# A minibinder against a PaaI family thioesterase

The surface covered by this binder was a stretch of β-sheet and its flanking loops on a PaaI family thioesterase from a Dehalococcoidia bacterium. The binder, a 72-residue helical protein, met it mainly through helix 3. All structures and binding outcomes described here came from computation rather than experiment.

Target sequence: MIKRVKMNTAWQQELIELFRGAPIAGFFGMTLSYDKQGHAHFILPYNPNLDHAGKGIHGGAIATLLDNAGWFAVAAQKEGVLVVTSEFKVHLLYPVKESELHAEGWVVKSGKRISVAEMRVSASDGELVAIGTGTYVTMEGVSMWEIGSNAP

Starting binder: LAEELQALIKRLAAEGKSAEEIAAAIREEIEKSGETDFSDKEINAVKFELQKFISQTGDAADVNEVFEEFVQ

Computed backbone of the complex, before any changes:
Amino acid sequence: MIKRVKMNTAWQQELIELFRGAPIAGFFGMTLSYDKQGHAHFILPYNPNLDHAGKGIHGGAIATLLDNAGWFAVAAQKEGVLVVTSEFKVHLLYPVKESELHAEGWVVKSGKRISVAEMRVSASDGELVAIGTGTYVTMEGVSMWEIGSNAP
Amino acid sequence: LAEELQALIKRLAAEGKSAEEIAAAIREEIEKSGETDFSDKEINAVKFELQKFISQTGDAADVNEVFEEFVQ
Repeated sequence: MIKRVKMNTAWQQELIELFRGAPIAGFFGMTLSYDKQGHAHFILPYNPNLDHAGKGIHGGAIATLLDNAGWFAVAAQKEGVLVVTSEFKVHLLYPVKESELHAEGWVVKSGKRISVAEMRVSASDGELVAIGTGTYVTMEGVSMWEIGSNAP
Repeated sequence: LAEELQALIKRLAAEGKSAEEIAAAIREEIEKSGETDFSDKEINAVKFELQKFISQTGDAADVNEVFEEFVQ
């Protein structure tokens, strides 16, 4: 889609600051950044509190990275309005333990109300750990930032 | 080669180099190696390290352009 190459770096910086203040960012230890193509990137250092009983990294933590990557990729193209996850699909491809994780999300289709993103997670050695797709809904007329820090 | 590039990025980031300086070093190292075909795993590993640099510094300059040159 032609609109996916349009970048709003000031809005991206606002999203980075929003995520930094989100409780889940601190709980996981993950950080958000954007690249020149508008893809969202998350780095998660190894956090043993996110391990499952078998000592691998919990699939739900990986799913959270996928959703965040898709959500923030879509939100970057929807300045000032609330975006919500409708659904996303997770394919866990490779078990991983004791690794940093990198998630990347990018918009496949940016619609006025409905957008679709693709996402992936890799380990520090480059192994592809998971992929996903997500559907995200724009709530027109609802400001994301006028709500402030929004309840935790 | 991917492990060597990861180590190079880590070292230059610790030295305070800019994204442009790191990108130039990566290009030079790849040219020296003669490698023109990278596996997905190799690409992901180098990309991982570049995104860590951006996350730590906020310097997002031409990192993705360097990566696009790899995936020819």

The target's sheet presented His41, Ile43 and His102, with Glu100 and the Ser124–Leu128 loop nearby. Each design was made from the best one so far, called the reference, and compared with it.

## Helix 3 across the sheet and loops

The first design, N44R with F48M, outperformed the starting binder in silico. Binder Arg44 kept the hydrogen bond that asparagine had made to the backbone of target Gly126, and traded contact with Ser122 for Leu128. Met48 lay against target Glu100, Leu101, His102 and Ser124, as phenylalanine had, exchanging Ala123 for Ile43. Longer reach and flexibility may have helped, although neither mutation could be credited alone. This became the reference.

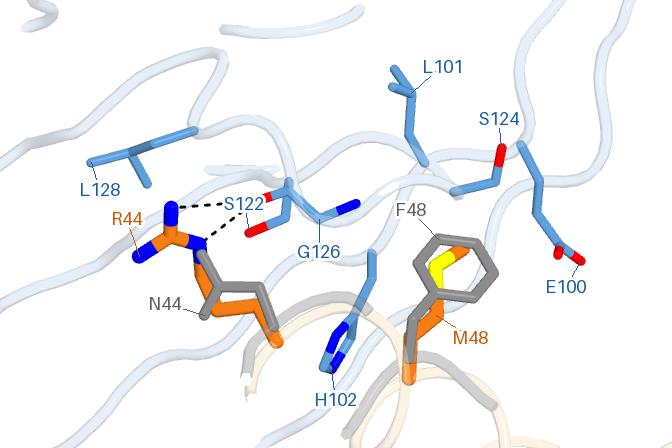
F48M and N44R beside target Glu100, His102, Gly126 and Leu128, with old side chains gray, new ones orange and target residues blue. These views use one predicted model apiece and draw its polar contacts as dashes; the description keeps to bonds found in a majority of the models.

K41N with E68R underperformed. Binder Lys41 had formed salt bridges with target Asp125 and Glu127, whereas the shorter, neutral asparagine only hydrogen-bonded to Glu127 and touched Gly126. Position 68, in helix 4, had no stable contact either way, so lost charge pairing was the likelier cause.

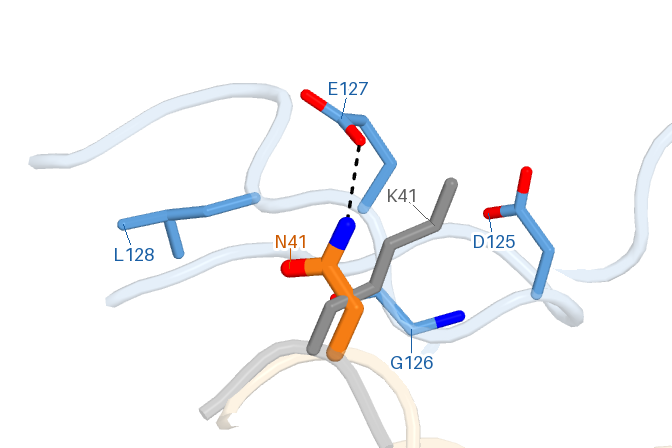
K41N beside target Asp125, Gly126 and Glu127.

Combining A45Y and Q51T also gave a design that underperformed in silico. Binder Tyr45 touched target Asp125, as alanine had. Thr51 met target His41, Ile43 and His102 but lacked glutamine's hydrogen bond to Ser33, and binder Gln6 lost its bond to the target's Ser124 backbone. Either mutation could have been responsible.

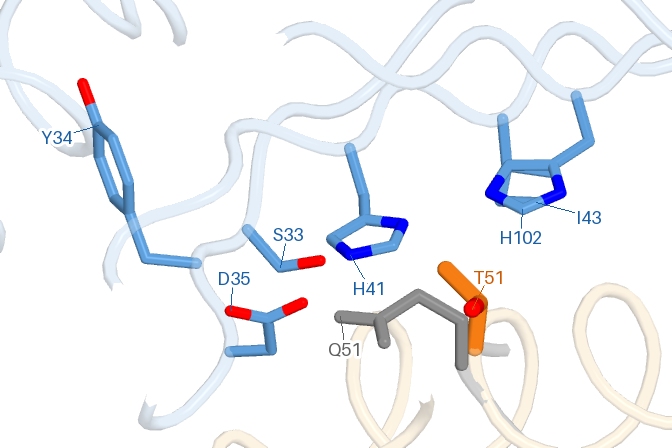
Q51T among target Ser33, His41, Ile43 and His102.

With Q51R and S55K, the binder underperformed the reference. Arg51 hydrogen-bonded to target His41 instead of Ser33, while Lys55, in the loop after helix 3, only grazed the target, much like serine. Neither new positive charge found a salt bridge, perhaps leaving a cost of desolvation unpaid.

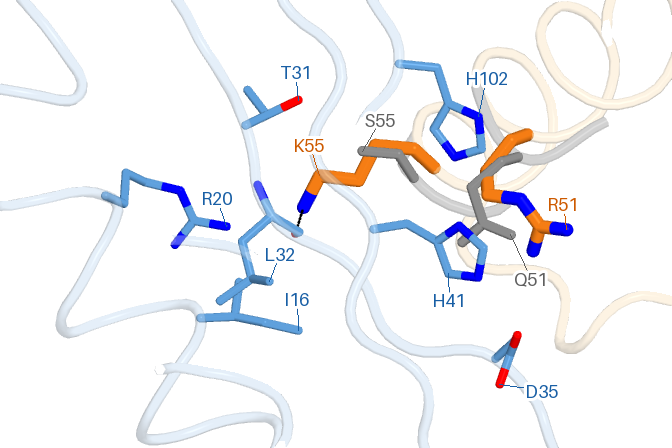
Q51R and S55K near target Thr31, Leu32, Asp35 and His41.

K41Y with E65F underperformed by a wide margin. The complex could not be modelled reliably, so the new contacts were unknown. Binder Lys41 had paired with target Asp125 and Glu127, and Glu65 with target Lys36; removing charged anchors from both helices 3 and 4 plausibly explained the result.

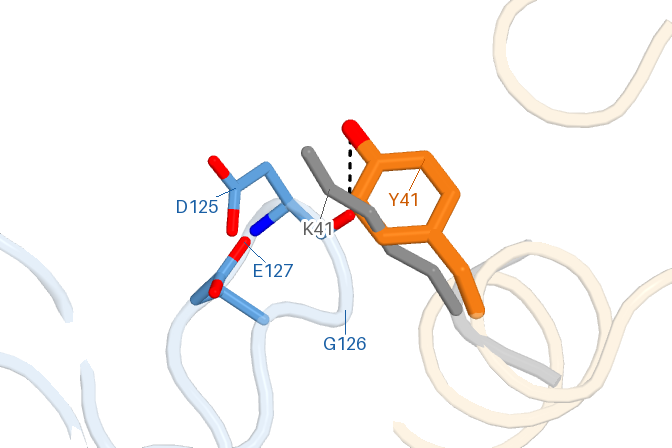
K41Y with target Asp125, Gly126 and Glu127.

On its own, R44M underperformed. Methionine still touched target Gly126 but could not donate a side-chain hydrogen bond to its backbone, and the Leu128 contact disappeared. This suggested that binder position 44 needed polarity as well as length.

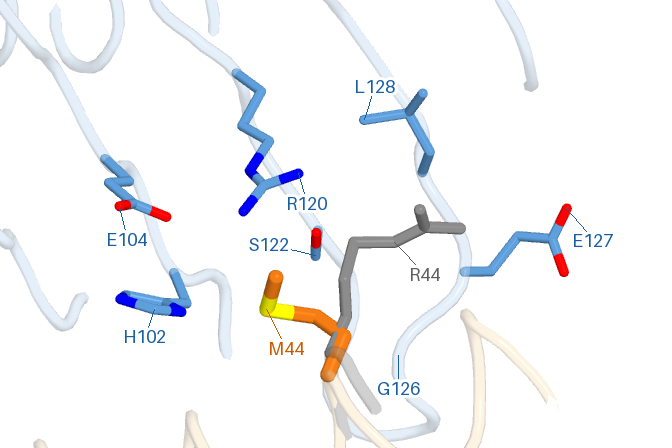
R44M near target Ser122, Gly126 and Leu128.

The conservative pair K52R and E68D underperformed in silico. Binder Arg52 retained the salt bridge to target Glu100 and the Ile43 contact, though it fitted less closely against Glu100 than lysine had. Position 68 still had no lasting partner. These small differences did not clearly explain the result.

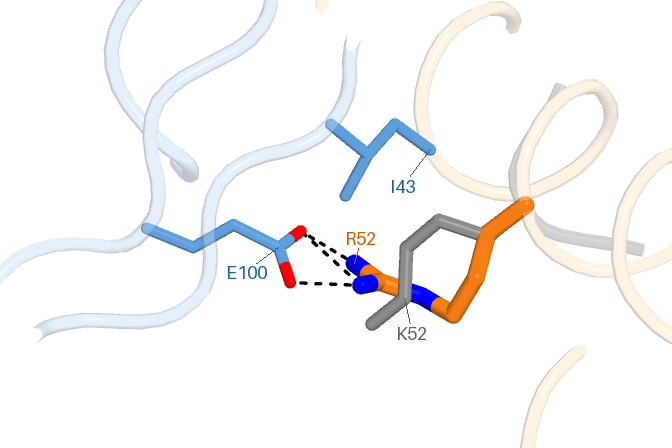
K52R beside target Ile43 and Glu100.

K52M together with A61Q likewise underperformed. Binder Met52 preserved contact with target Ile43 and Glu100 but gave up the salt bridge, while Gln61 rested against target Lys36 as alanine had. The missing charge was a reasonable suspect, though it was not isolated.

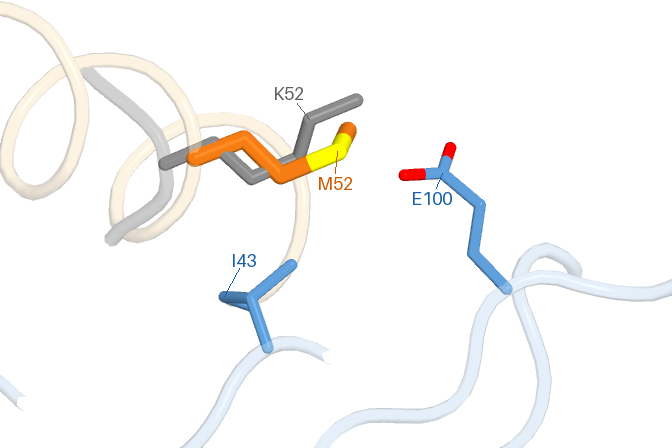
K52M beside target Ile43 and Glu100.

A design carrying R44Q and A61M underperformed severely and yielded no trustworthy binding arrangement. Binder Arg44 had engaged target Gly126 and Leu128, and Ala61 had sat against target Lys36. Shorter reach at 44 or crowding at 61 might have contributed, but no contacts were available to decide.

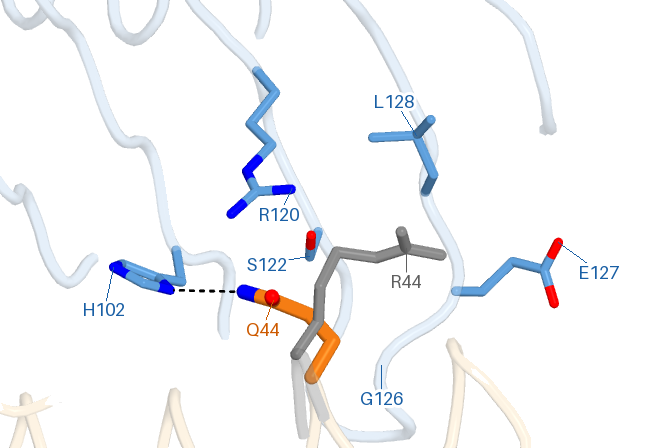
R44Q near target Arg120, Gly126 and Leu128.

## The patch around target His41

The single mutation Q51N underperformed. One methylene shorter than glutamine, binder Asn51 still touched target His41 but no longer bonded to Ser33, suggesting that it fell short across this patch.

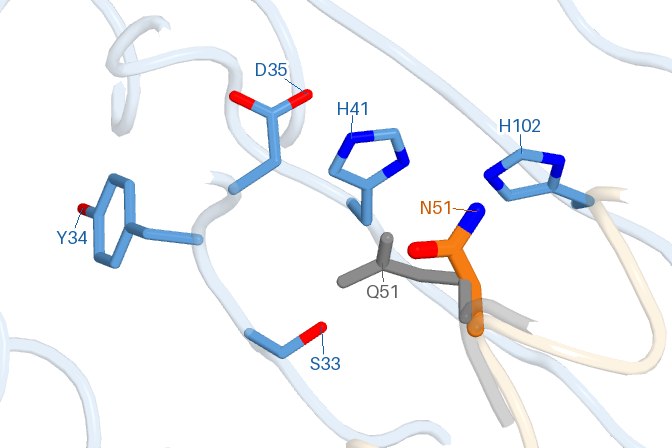
Q51N near target Ser33, Asp35 and His41.

Q51F outperformed the reference in silico and replaced it. Binder Phe51 also gave up the Ser33 hydrogen bond, but its ring lay against target Asp35, His41 and Ile43. Elsewhere, binder Ser55 gained a hydrogen bond to target Thr31, and Met48 shifted from Ile43 to Ala123. Given the threonine, arginine and asparagine results, a broad nonpolar face seemed to suit this patch better than a polar group.

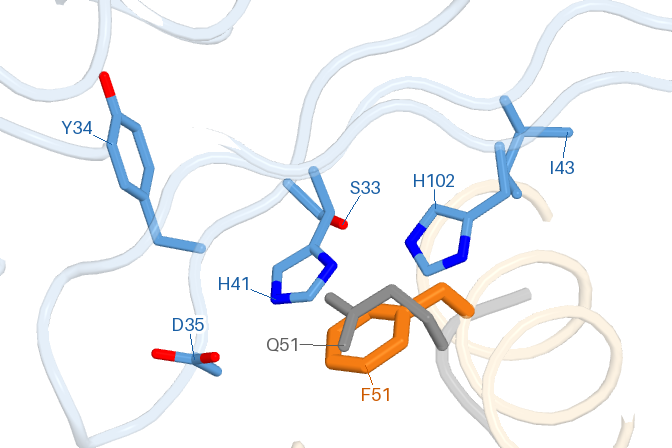
Q51F among target Asp35, His41 and Ile43.

## Target Glu100 and the neighboring loop

E31K with M48Y underperformed heavily. Binder Tyr48 hydrogen-bonded to target Glu100 and reached Ile43, keeping methionine's contacts with His102 and Ser124 but losing Leu101 and Ala123. Position 31, in helix 2, had no persistent contact before or after. The contacts did not account for so large a drop.

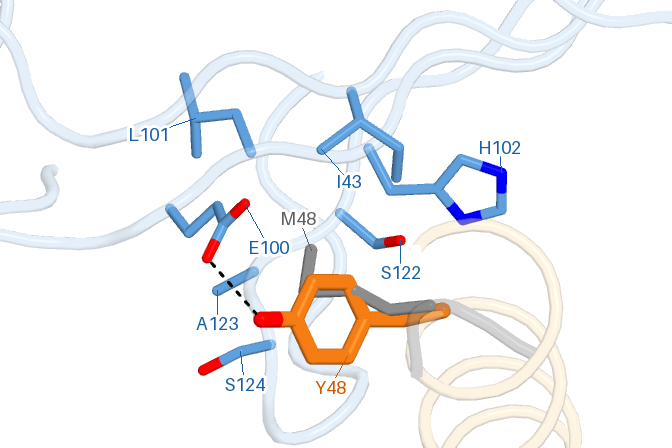
M48Y among target Ile43, Glu100, His102 and Ser124.

M48Y alone performed on a par with the reference and was not kept. Tyrosine made the same contacts, including the Glu100 hydrogen bond, while binder Lys52 lost its close fit against target Ile43 and Glu100, so gains and losses may have cancelled. The comparison implicated E31K in the preceding drop, perhaps through the binder's own fold or charge.

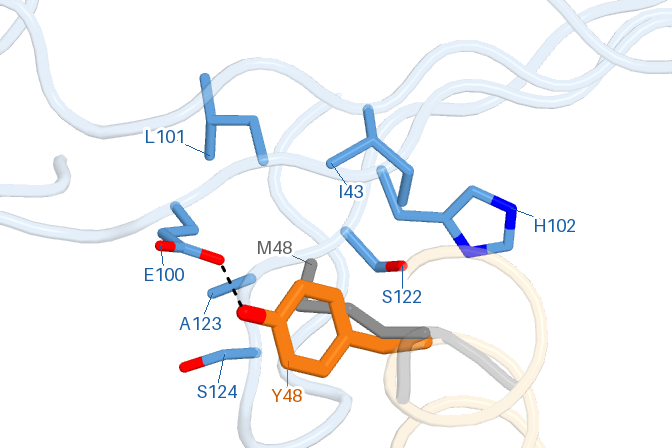
M48Y with target Ile43, Glu100 and His102.

Paired with L50I, M48Y outperformed the reference in silico, and both mutations were carried forward. Tyr48 again bonded to target Glu100, and binder Ser55 now touched target Ile43. Neither leucine nor isoleucine at binder position 50 made steady contact with the target. Since tyrosine alone had been neutral, Ile50 apparently made the difference in this background, possibly by adjusting how helix 3 sat within the binder.

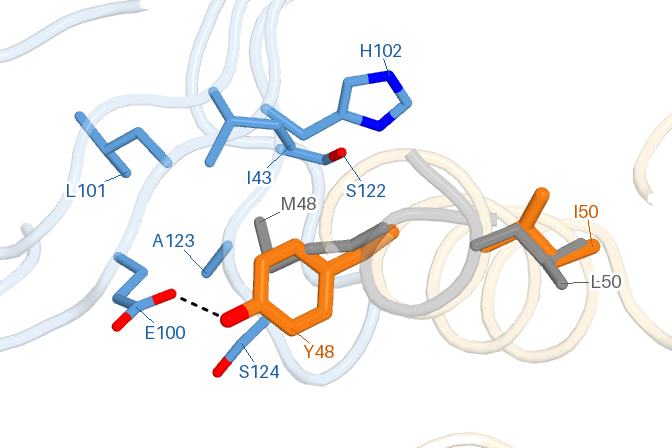
M48Y and L50I, with target Ile43, Glu100, His102 and Ser124.

K41H with S55Y underperformed by a large margin. Binder His41 hydrogen-bonded to the backbone of target Asp125 but lost lysine's salt bridge to Glu127, and Tyr55 touched target Thr31 where serine had touched Ile43. Every replacement of Lys41 had thus removed a positive charge and fared worse, though always alongside another mutation.

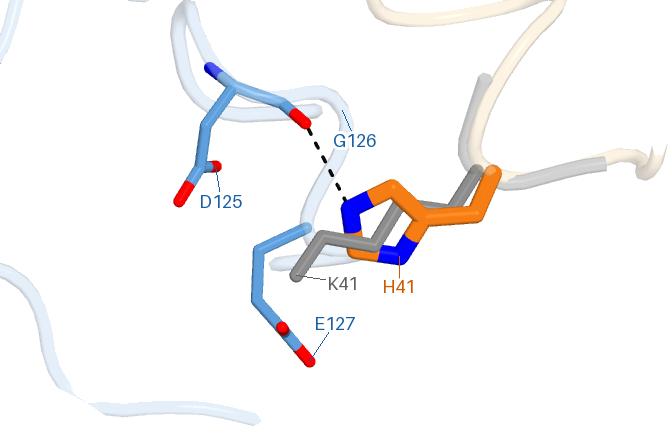
K41H beside target Asp125, Gly126 and Glu127.

## Binder positions outside the contact surface

A7E roughly matched the reference and was not retained. Neither alanine nor glutamate at this helix 1 position held a contact with the target, consistent with the lack of effect.

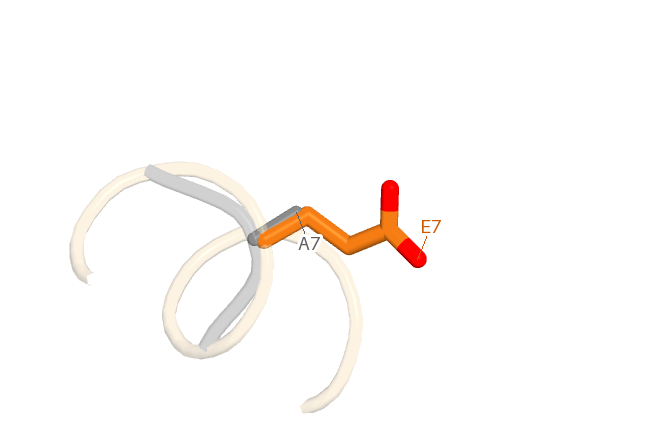
A7E, with no target residue close enough to be drawn.

Together, A23K, E49S and F70A outperformed the reference in silico and were kept. These positions, in helices 2, 3 and 4, had no stable target contacts before or after. Elsewhere, binder Lys47 gained a salt bridge to target Glu104, and Arg44 moved against target Arg120 despite their like charges. Binder Ser55 lost its Ile43 contact, and Glu65 its hydrogen bond to the target's Lys36 backbone. The benefit was presumably indirect and could not be assigned to one mutation.

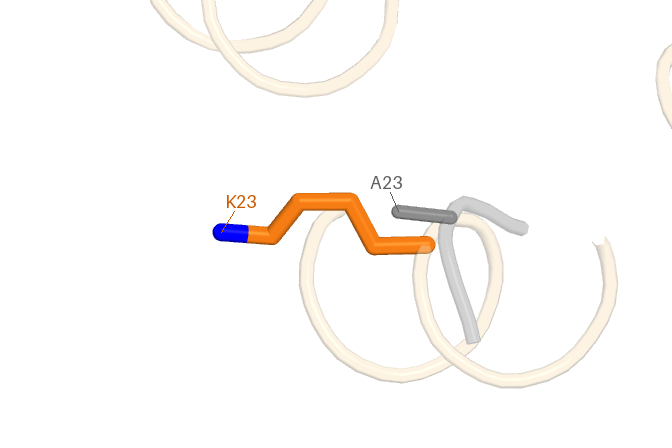
A23K, with no target residue near enough to be shown.

## The whole interface

That design was the best overall, carrying A23K, N44R, F48Y, E49S, L50I, Q51F and F70A relative to the start. It far outperformed the starting binder in silico, and its interface was predicted with confidence.

Final binder: LAEELQALIKRLAAEGKSAEEIKAAIREEIEKSGETDFSDKEIRAVKYSIFKFISQTGDAADVNEVFEEAVQ

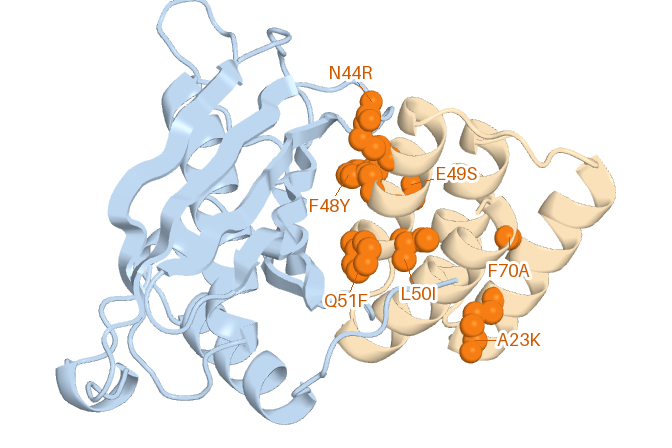
The final complex, with the target pale blue, the binder pale orange and side chains that differ from the start shown as orange spheres.

The predictions favored a helix 3 with nonpolar contact in the middle and charged or polar anchors around it. At binder position 51, they favored phenylalanine over target His41 and Ile43. Position 48 accepted methionine or tyrosine, with tyrosine bonding to target Glu100 and coming out ahead only alongside Ile50. The preferred anchors were Lys41 facing target Asp125 and Glu127, Arg44 bonding to the target's Gly126 backbone, and Lys52 paired with target Glu100. The final model also joined binder Lys47 to target Glu104, and binder Asp62 and Glu65 to target Lys36.

The predictions argued against a side chain unable to hydrogen-bond at binder position 44 and a short polar one at 51. Less directly, because the mutations came in pairs, they disfavored removing the positive charge at 41 or 52 and reversing the charge at 31.